Q: The target is a DDE-type integrase/transposase/recombinase from Flavobacteriaceae.

Target sequence: MTRVKQPLETPKVLNECWSMDFMSDLLTDGRKVRVFNVLDDCNRKAIAIEAGLRYPTRAVMETLENLKQEIGTPKYIRSDNGSEFISKTFVNWCEKNFIEIKYT

Starting antibody Fv, numbered sequentially along each chain: VH: EVQLVESGGGLIQPGGSLRLSCAASGLTISDYDMSWVRQAPGKGLEWVSVLWDEGSTYYAGSVKGRFTISRDNSKNTLYLQMNSLRAEDTAVYYCARDEPGKLYMVWGQGTTVTVSS VL: DIQMTQSPSSLSASVGDRVTITCRASQSIERGLNWYQQKPGKAPKLLIYAADRLKSGVPSRFSGSGSGTDFTLTISSLQPEDFATYYCQQRYDKTSLTFGPGTKVDIK

This is the structural model for those sequences.
């Protein structure tokens, strides 16, 4: 299995700060779909886009834990102060991983 | 503006009791992990106790069994009840709050306790 | 409880010198280390958190490094206002937020 090598210089700010938010969309029957987005602020690349009718805190944590296993954790996470992002579970996870939360 | 104001310090004889208060404004105290830290004259900083937002309490070995951390949410005030005071408890006592998701604490200005005959 | 030690206990240095202070934890605290500066008669001031992150408003001559058990605070060019005592604190085990014993920096 062969991987294409990245350019010689890797941006120093990659995995520095992630931005997270929810978006809403509507199904054809009128029910809301929640879309959870995680972007790397360095290149504005979406590193997670997850959709569901309900996206509780445990689903957010599962997405974040998967990202941690795949690409590591950032120094900062930017988010609004929605209930998912002020929960004790999320805050404790961030602190355990030395992630500073920046609410917008 | 967010403020933590300690009070209740003073002069007390060994074996006595004293209760320190830390009044909070601009925040709801039960949303924070709250600590007491002290510094004896000419000495270093010593962590004393923490009360987690959900109610768990922890103490330094030097004060365990003698000091009790608590809060009164209706008064938005943290307390440190100090019993069986000793000369080595003489210190400036600081109240501190742990900012959720900030990885550090923010401190008040302190109140002085002197334990002397 | 996690025991914190500091070295040296005191030092004297001249304005412009590079100053290095070390802190050791009795077990791994990963990056859970904070550095404070305290001047006589003042409350402690946070300089560095999470081992190497500079608190807003702190001069860039201060820097931190290390992880696990060994940590360093560096002042790249000592200034007269840096005369103070420096403390490390572990914030890894939040049931016991222990401090190091301090390092006093005197300016010659």
């Amino acid at each position: 299995m062969t991987r294409v090598k990245q350019p010689l210089e890797t941006p120093k700010v990659l995995n520095e700060c992630w931005s997270m938010d929810f978006m809403s969309d509507l199904l054809t029957d009128g029910r809301k779909v929640r879309v959870f987005n995680v972007l790397d602020d360095c290149n504005r690349k979406a590193i997670a886009i997850e959709a569901g009718l309900r996206y509780p805190t445990r689903a957010v944590m599962e997405t974040l834990e998967n990202l941690k296993q795949e690409i590591g954790t950032p120094k900062y996470i930017r988010s609004d102060n929605g209930s998912e992002f002020i929960s004790k579970t999320f805050v404790n996870w961030c602190e355990k991983n030395f992630i500073e939360i920046k609410y917008t | 503006e967010v403020q933590l104001v300690e009070s209740g310090g003073g002069l007390i004889q060994p074996g006595g009791s004293l209760r320190l208060s830390c009044a909070a404004s601009g925040l709801t105290i039960s949303d924070y992990d709250m600590s007491w830290v002290r510094q004896a004259p000419g000495k270093g900083l010593e962590w004393v106790s923490v009360l987690w937002d959900e109610g768990s309490t922890y103490y330094a070995g030097s004060v365990k069994g003698r000091f009790t951390i608590s809060r009164d949410n209706s008064k938005n005030t943290l307390y440190l009840q100090m019993n069986s005071l000793r000369a080595e408890d003489t210190a400036v006592y600081y109240c501190a709050r742990d900012e959720p998701g900030k990885l550090y604490m923010v401190w008040g200005q302190g109140t002085t306790v002197t334990v002397s005959s | 409880d996690i025991q914190m030690t500091q070295s040296p206990s005191s030092l004297s240095a001249s304005v412009g010198d590079r100053v290095t202070i070390t802190c050791r934890a009795s077990q791994s605290i990963e990056r859970g280390l904070n550095w404070y500066q305290q001047k006589p008669g003042k409350a402690p001031k946070l300089l560095i958190y999470a081992a190497d992150r500079l608190k807003s408003g702190v001069p860039s001559r201060f820097s931190g490094s290390g992880s696990g058990t060994d940590f360093t605070l560096t002042i790249s060019s000592l200034q007269p206002e840096d005369f103070a005592t420096y403390y490390c604190q572990q914030r890894y085990d939040k049931t016991s937020l222990t401090f190091g014993p301090g390092t006093k920096v005197d300016i010659k």

A: All structures and effects here come from computational prediction, and real binding may differ.

Q: Are VH D53->S, VH G101->L, VH K102->E and VL R53->G together likely to harm binding?

A: Yes, likely very harmful, so the start remains the reference. No reliable pose emerges. The edits remove salt bridges from VH D53 to target K88 and from VH K102 to target E100, plus hydrogen bonds from VL R53 to the backbone of target K75 and F98. Any of these losses could matter.

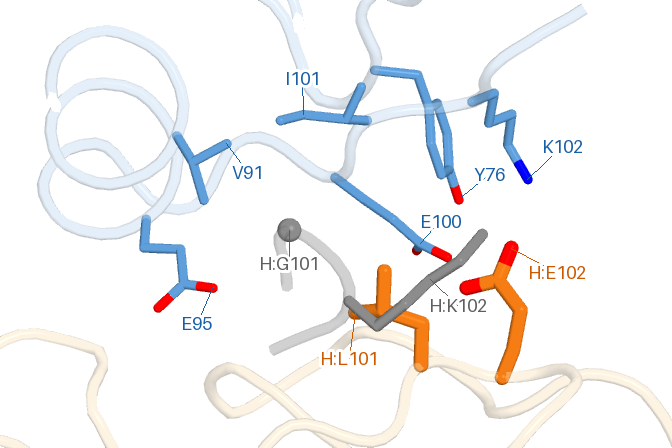
VH G101->L and VH K102->E overlaid on the earlier pose near target E95, E100 and I101, with old side chains gray, new ones orange and target residues blue. Throughout, dashed lines are the polar contacts of just the one model drawn; only those that persist from model to model count as bonds in the text.

Q: Would swapping the reference for a design with VH G101->M, VH L103->Y, VL R31->Y and VL Y49->N improve our hit?

A: No, a large predicted setback, with no trustworthy pose. In the reference, VH L103 lies against target E95, F98 and E100, and VL Y49 hydrogen-bonds to that E100. Tyrosine may crowd the leucine's site, and asparagine may fall short of the glutamate.

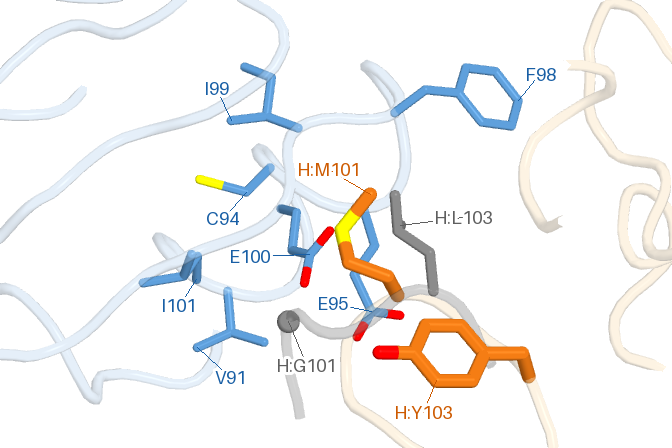
VH G101->M and VH L103->Y overlaid on the earlier pose near target E95, F98 and E100.

Q: Is a design with VH G101->Y, VL G32->T, VL Y49->M and VL R91->Y predicted to bind less well than the reference?

A: Yes, far less well, and its placement is uncertain. Tyrosine cannot replace the salt bridge from VL R91 to target E95, nor methionine the hydroxyl of VL Y49, though neither loss is isolated.

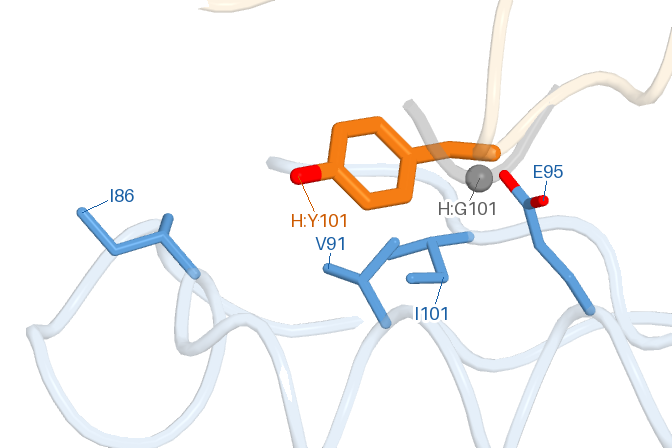
VH G101->Y overlaid on the earlier pose near target V91, E95 and I101.

Q: Tell me whether a design with VH S56->D, VH Y104->W and VL R31->M gains or loses predicted affinity.

A: Neither; it is about unchanged, and the reference stays. VL M31 rests on target F98 as the arginine did, suggesting that this contact needs no charge. VH W104 adds packing on target E100 without evident benefit, and VH position 56 makes no lasting contact either way.

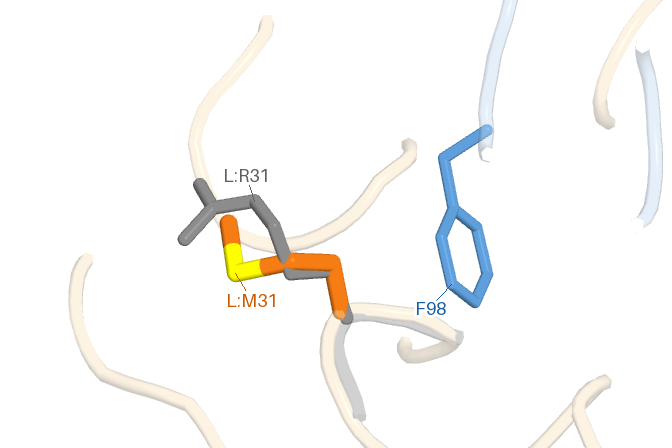
VL R31->M beside target F98.

Q: Say whether combining VH I29->F, VH W52->Q and VL G32->A raises predicted binding.

A: It does, and this design becomes the reference. VL G32 only grazed target F98, whereas alanine's methyl group sits against the ring. That plausibly helps, although the VH edits, with no lasting target contact, may act indirectly. The gain comes despite VH K102 losing its packing on target E100 and its hydrogen bond to target I101.

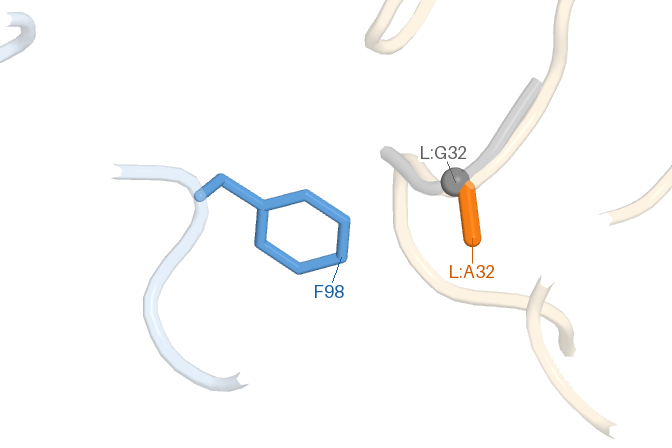
VL G32->A beside target F98.

Q: Classify the expected effect of VH P100->R, VH L103->N and VL Y49->D on binding as increased, decreased or unchanged.

A: Decreased, so the reference stands. VH R100 gains packing on target V91, but VH N103 touches only target E95, where leucine also covered F98, I99 and E100. VL D49 replaces a hydrogen bond to target E100 with a nearby negative charge, which probably repels it.

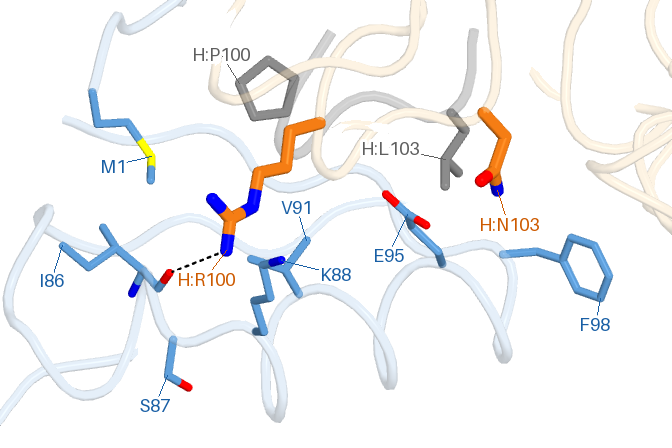
VH L103->N and VH P100->R near target V91, E95 and F98, with the old binder overlaid on the new pose.

Q: Are VH L103->F and VL R31->Y likely to harm binding?

A: Yes, likely very harmful, and both are dropped. VH F103 touches the same target residues as leucine, and VL Y31 still meets target F98, so the contacts do not explain the decline. The rigid rings may fit less comfortably than the side chains they replace.

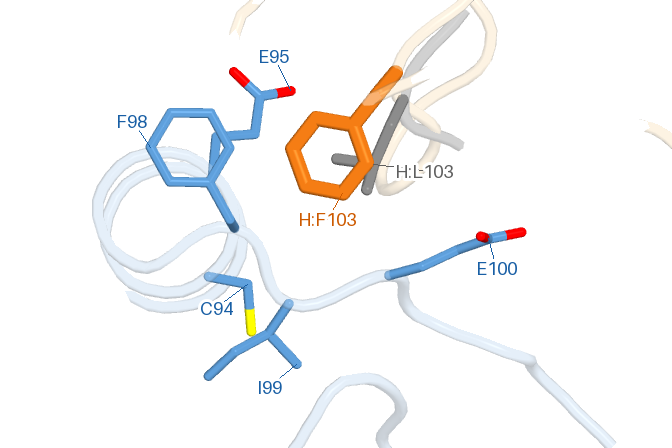
VH L103->F near target E95, F98, I99 and E100, with the old binder overlaid on the new pose.

Q: Would a design with VH D53->E, VL R31->N and VL Y49->F be an improvement on the reference?

A: No, a predicted setback. VH E53 keeps the salt bridge to target K88, and VL N31 still touches target F98. VL F49 lies against target E100 but lacks the hydroxyl to hydrogen-bond with it, a plausible cost. VH L103 also loses contact with target I99.

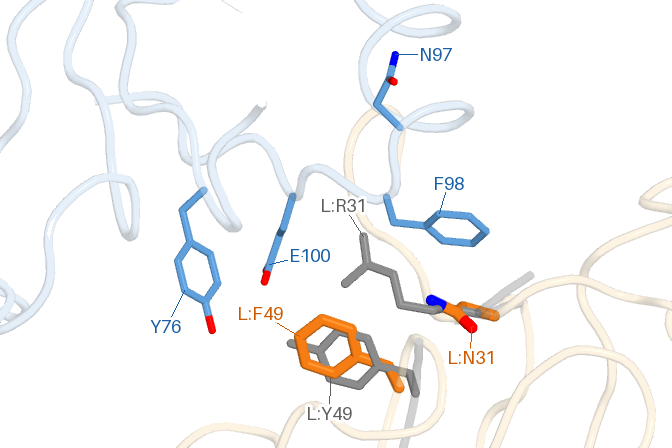
VL Y49->F and VL R31->N near target F98 and E100.

Q: Is a design with VH D98->N, VH G101->R, VH L103->F and VL Y49->W expected to bind less well?

A: Yes, far less well, with no dependable pose. Neutralizing VH D98 should ease repulsion from target E95, but any benefit is outweighed. The other edits add bulk around target E95 to I101, and perhaps overfill that space.

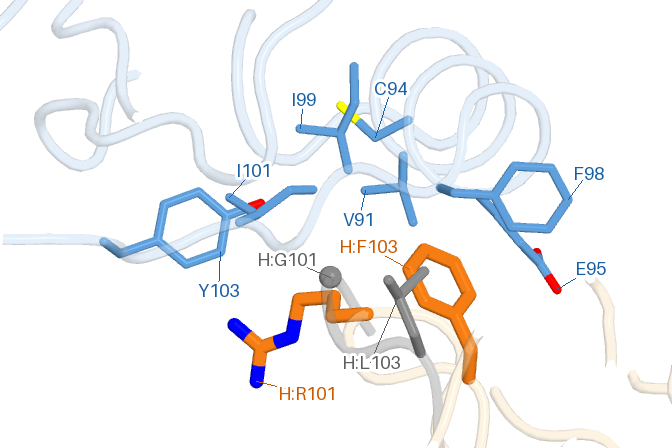
VH L103->F and VH G101->R near target E95, F98 and I101.

Q: Do VL R31->Y and VL A32->P together gain or lose predicted affinity?

A: They lose affinity, and the reference is kept. Both positions still contact target F98, so the cause is unclear. Proline restricts the backbone and might distort CDR-L1, while tyrosine may be awkward beside the target's ring.

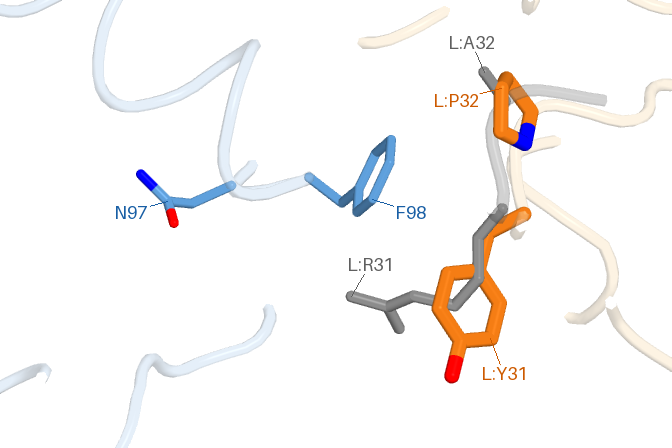
VL R31->Y and VL A32->P near target N97 and F98.

Q: Say whether combining VH Y32->G, VH E54->D, VH Y104->R and VL R31->M raises predicted binding.

A: It does, giving a new reference. VH Y104 only brushed target E100, whereas arginine forms a salt bridge with it. VH K102 gives up its own bridge there and hydrogen-bonds to the backbone of target I101. VL M31 keeps the contact with target F98, and the other edited positions make no lasting contact. The new bridge is a plausible, unproven source of the gain.

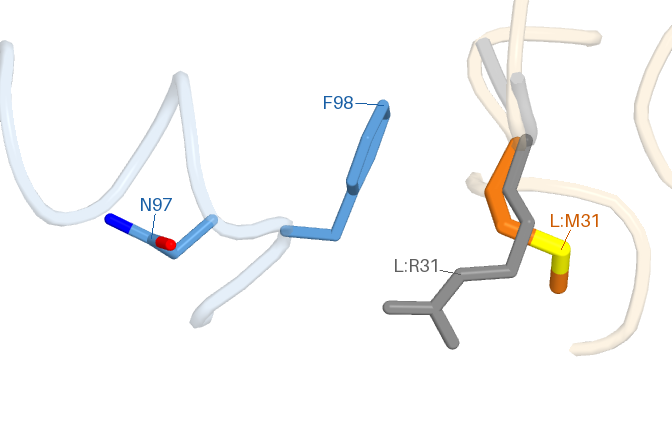
VL R31->M near target N97 and F98.

Q: Classify the expected effect of VH P100->I with VH R104->W on binding.

A: Decreased, so neither is kept. VH I100 settles against target V91, but VH W104 trades the salt bridge with target E100 for packing. Although VH K102 resumes that bridge, CDR-H3 loses hydrogen bonds from VH G101 to target E95 and from VH K102 to target I101. The added packing apparently cannot compensate.

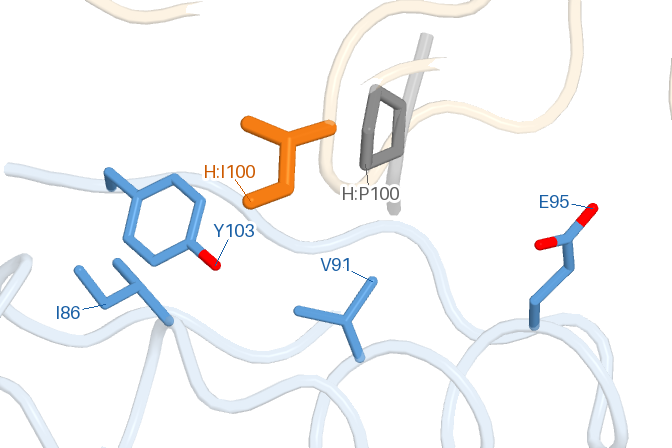
VH P100->I near target V91, E95 and Y103.

Q: Are VH P100->F, VH K102->G, VH R104->K and VL K94->S likely to harm binding?

A: Yes, likely very harmful; no convincing pose is found. Serine forfeits the salt bridge from VL K94 to target E95. Replacing a proline and introducing a glycine may also loosen CDR-H3, even though VH position 104 stays positive.

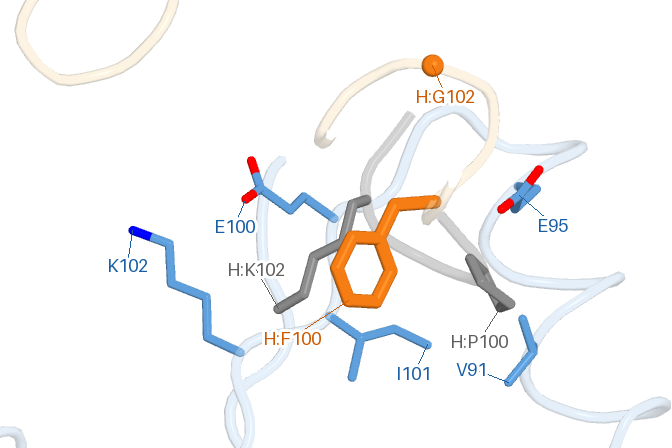
VH P100->F and VH K102->G overlaid on the earlier pose near target V91, E100 and I101.

Q: Would adding VL E30->T and VL Y49->L to the reference improve our hit?

A: No, a predicted setback. The shorter VL T30 hardly reaches target F98, and VL L49 loses both the hydrogen bond and the packing with target E100. VL R91 also loses its salt bridge to target E95. A new contact between VL A50 and target F98 seems insufficient to offset all this.

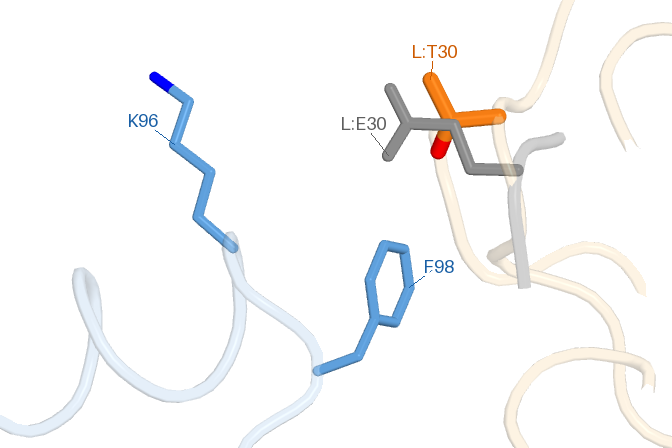
VL E30->T near target K96 and F98.

Q: Is a design with VH G101->E and VL A50->V predicted to bind less well than the reference?

A: No, it is predicted to bind better and becomes the reference. VH E101 keeps the backbone-to-backbone hydrogen bond with target I101 and adds packing on target I101 and Y103, though the bond to target E95 goes. VL V50 reaches target F98, which alanine did not steadily touch. VH P100 now rests on target V91, while VH K102 loses its hydrogen bond. Either edit could drive the gain, and VH position 101 evidently can accommodate a side chain.

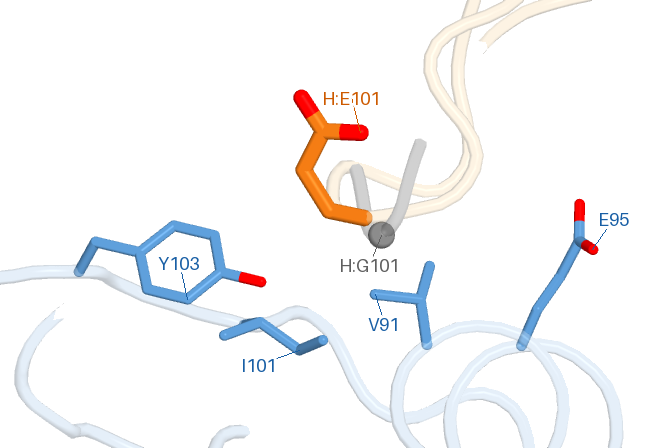
VH G101->E near target V91, E95, I101 and Y103.

Q: Tell me whether a design with VL R53->G and VL R91->G gains or loses predicted affinity.

A: It loses a great deal, and no credible pose remains. VL R53 hydrogen-bonded to the backbone of target K75 and F98, and VL R91 paired with target E95. Glycine can do neither job, which suggests that at least one arginine is an anchor.

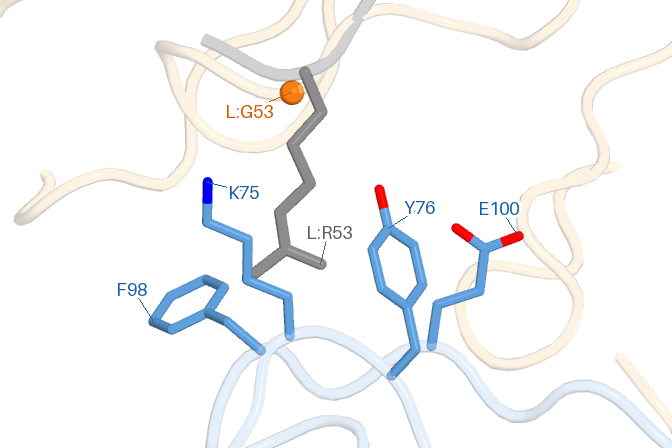
VL R53->G overlaid on the earlier pose near target K75, Y76 and F98.

Q: Say whether combining VH D53->G, VH R104->L, VL E30->Y and VL R53->K raises predicted binding.

A: It doesn't; it lowers it sharply and leaves the pose unresolved. The VH edits remove salt bridges to target K88 and E100. VL K53 keeps its charge but may not reproduce arginine's hydrogen bonds, and the effect of VL Y30 beside target F98 cannot be separated out.

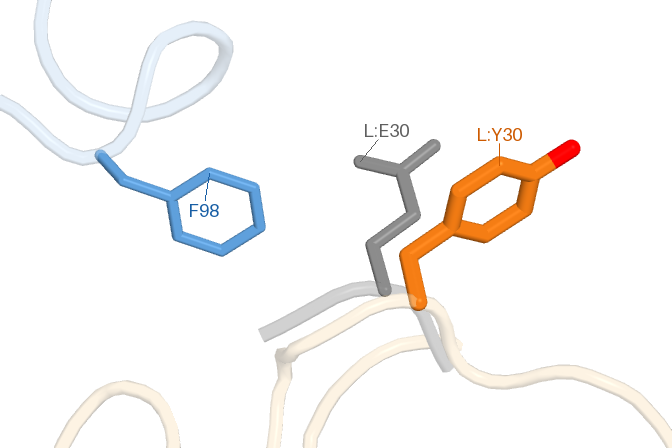
VL E30->Y overlaid on the earlier pose beside target F98.

Q: Which design is best overall?

A: The current reference, which has a confidently modelled interface and is predicted to bind far better than the start. It carries I29->F, Y32->G, W52->Q, E54->D, G101->E and Y104->R in VH, and R31->M, G32->A and A50->V in VL.

Final sequence: VH: EVQLVESGGGLIQPGGSLRLSCAASGLTFSDGDMSWVRQAPGKGLEWVSVLQDDGSTYYAGSVKGRFTISRDNSKNTLYLQMNSLRAEDTAVYYCARDEPEKLRMVWGQGTTVTVSS VL: DIQMTQSPSSLSASVGDRVTITCRASQSIEMALNWYQQKPGKAPKLLIYVADRLKSGVPSRFSGSGSGTDFTLTISSLQPEDFATYYCQQRYDKTSLTFGPGTKVDIK

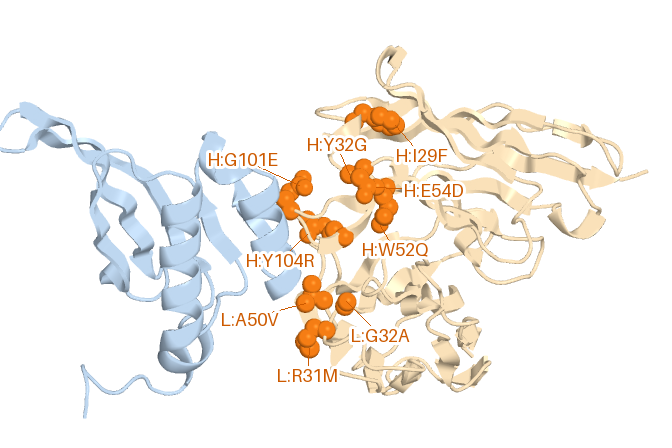
The whole final complex, with the target pale blue, the binder pale orange and side chains that differ from the start as orange spheres.

Q: What does this target want from a binder?

A: The predictions favor surrounding the target's loop residue F98 with modest nonpolar side chains: VL M31, A32 and V50, and VH L103, alongside VL E30. Around that, they favor complementary charges: VL R91 and K94 for target E95, VH R104 for target E100, and VH D53 for target K88. Hydrogen bonds complete the site, from VL Y49 to target E100, VL R53 to the backbone of target K75 and F98, and VH E101 backbone-to-backbone with target I101. VH E101 also covers target Y103, and VH P100 covers target V91.

They disfavor aromatic rings at VH 103 or VL 31, replacing VL Y49 or VH P100, and stripping away the charged partners. Because the edits always come in groups, these preferences are inferences rather than isolated effects.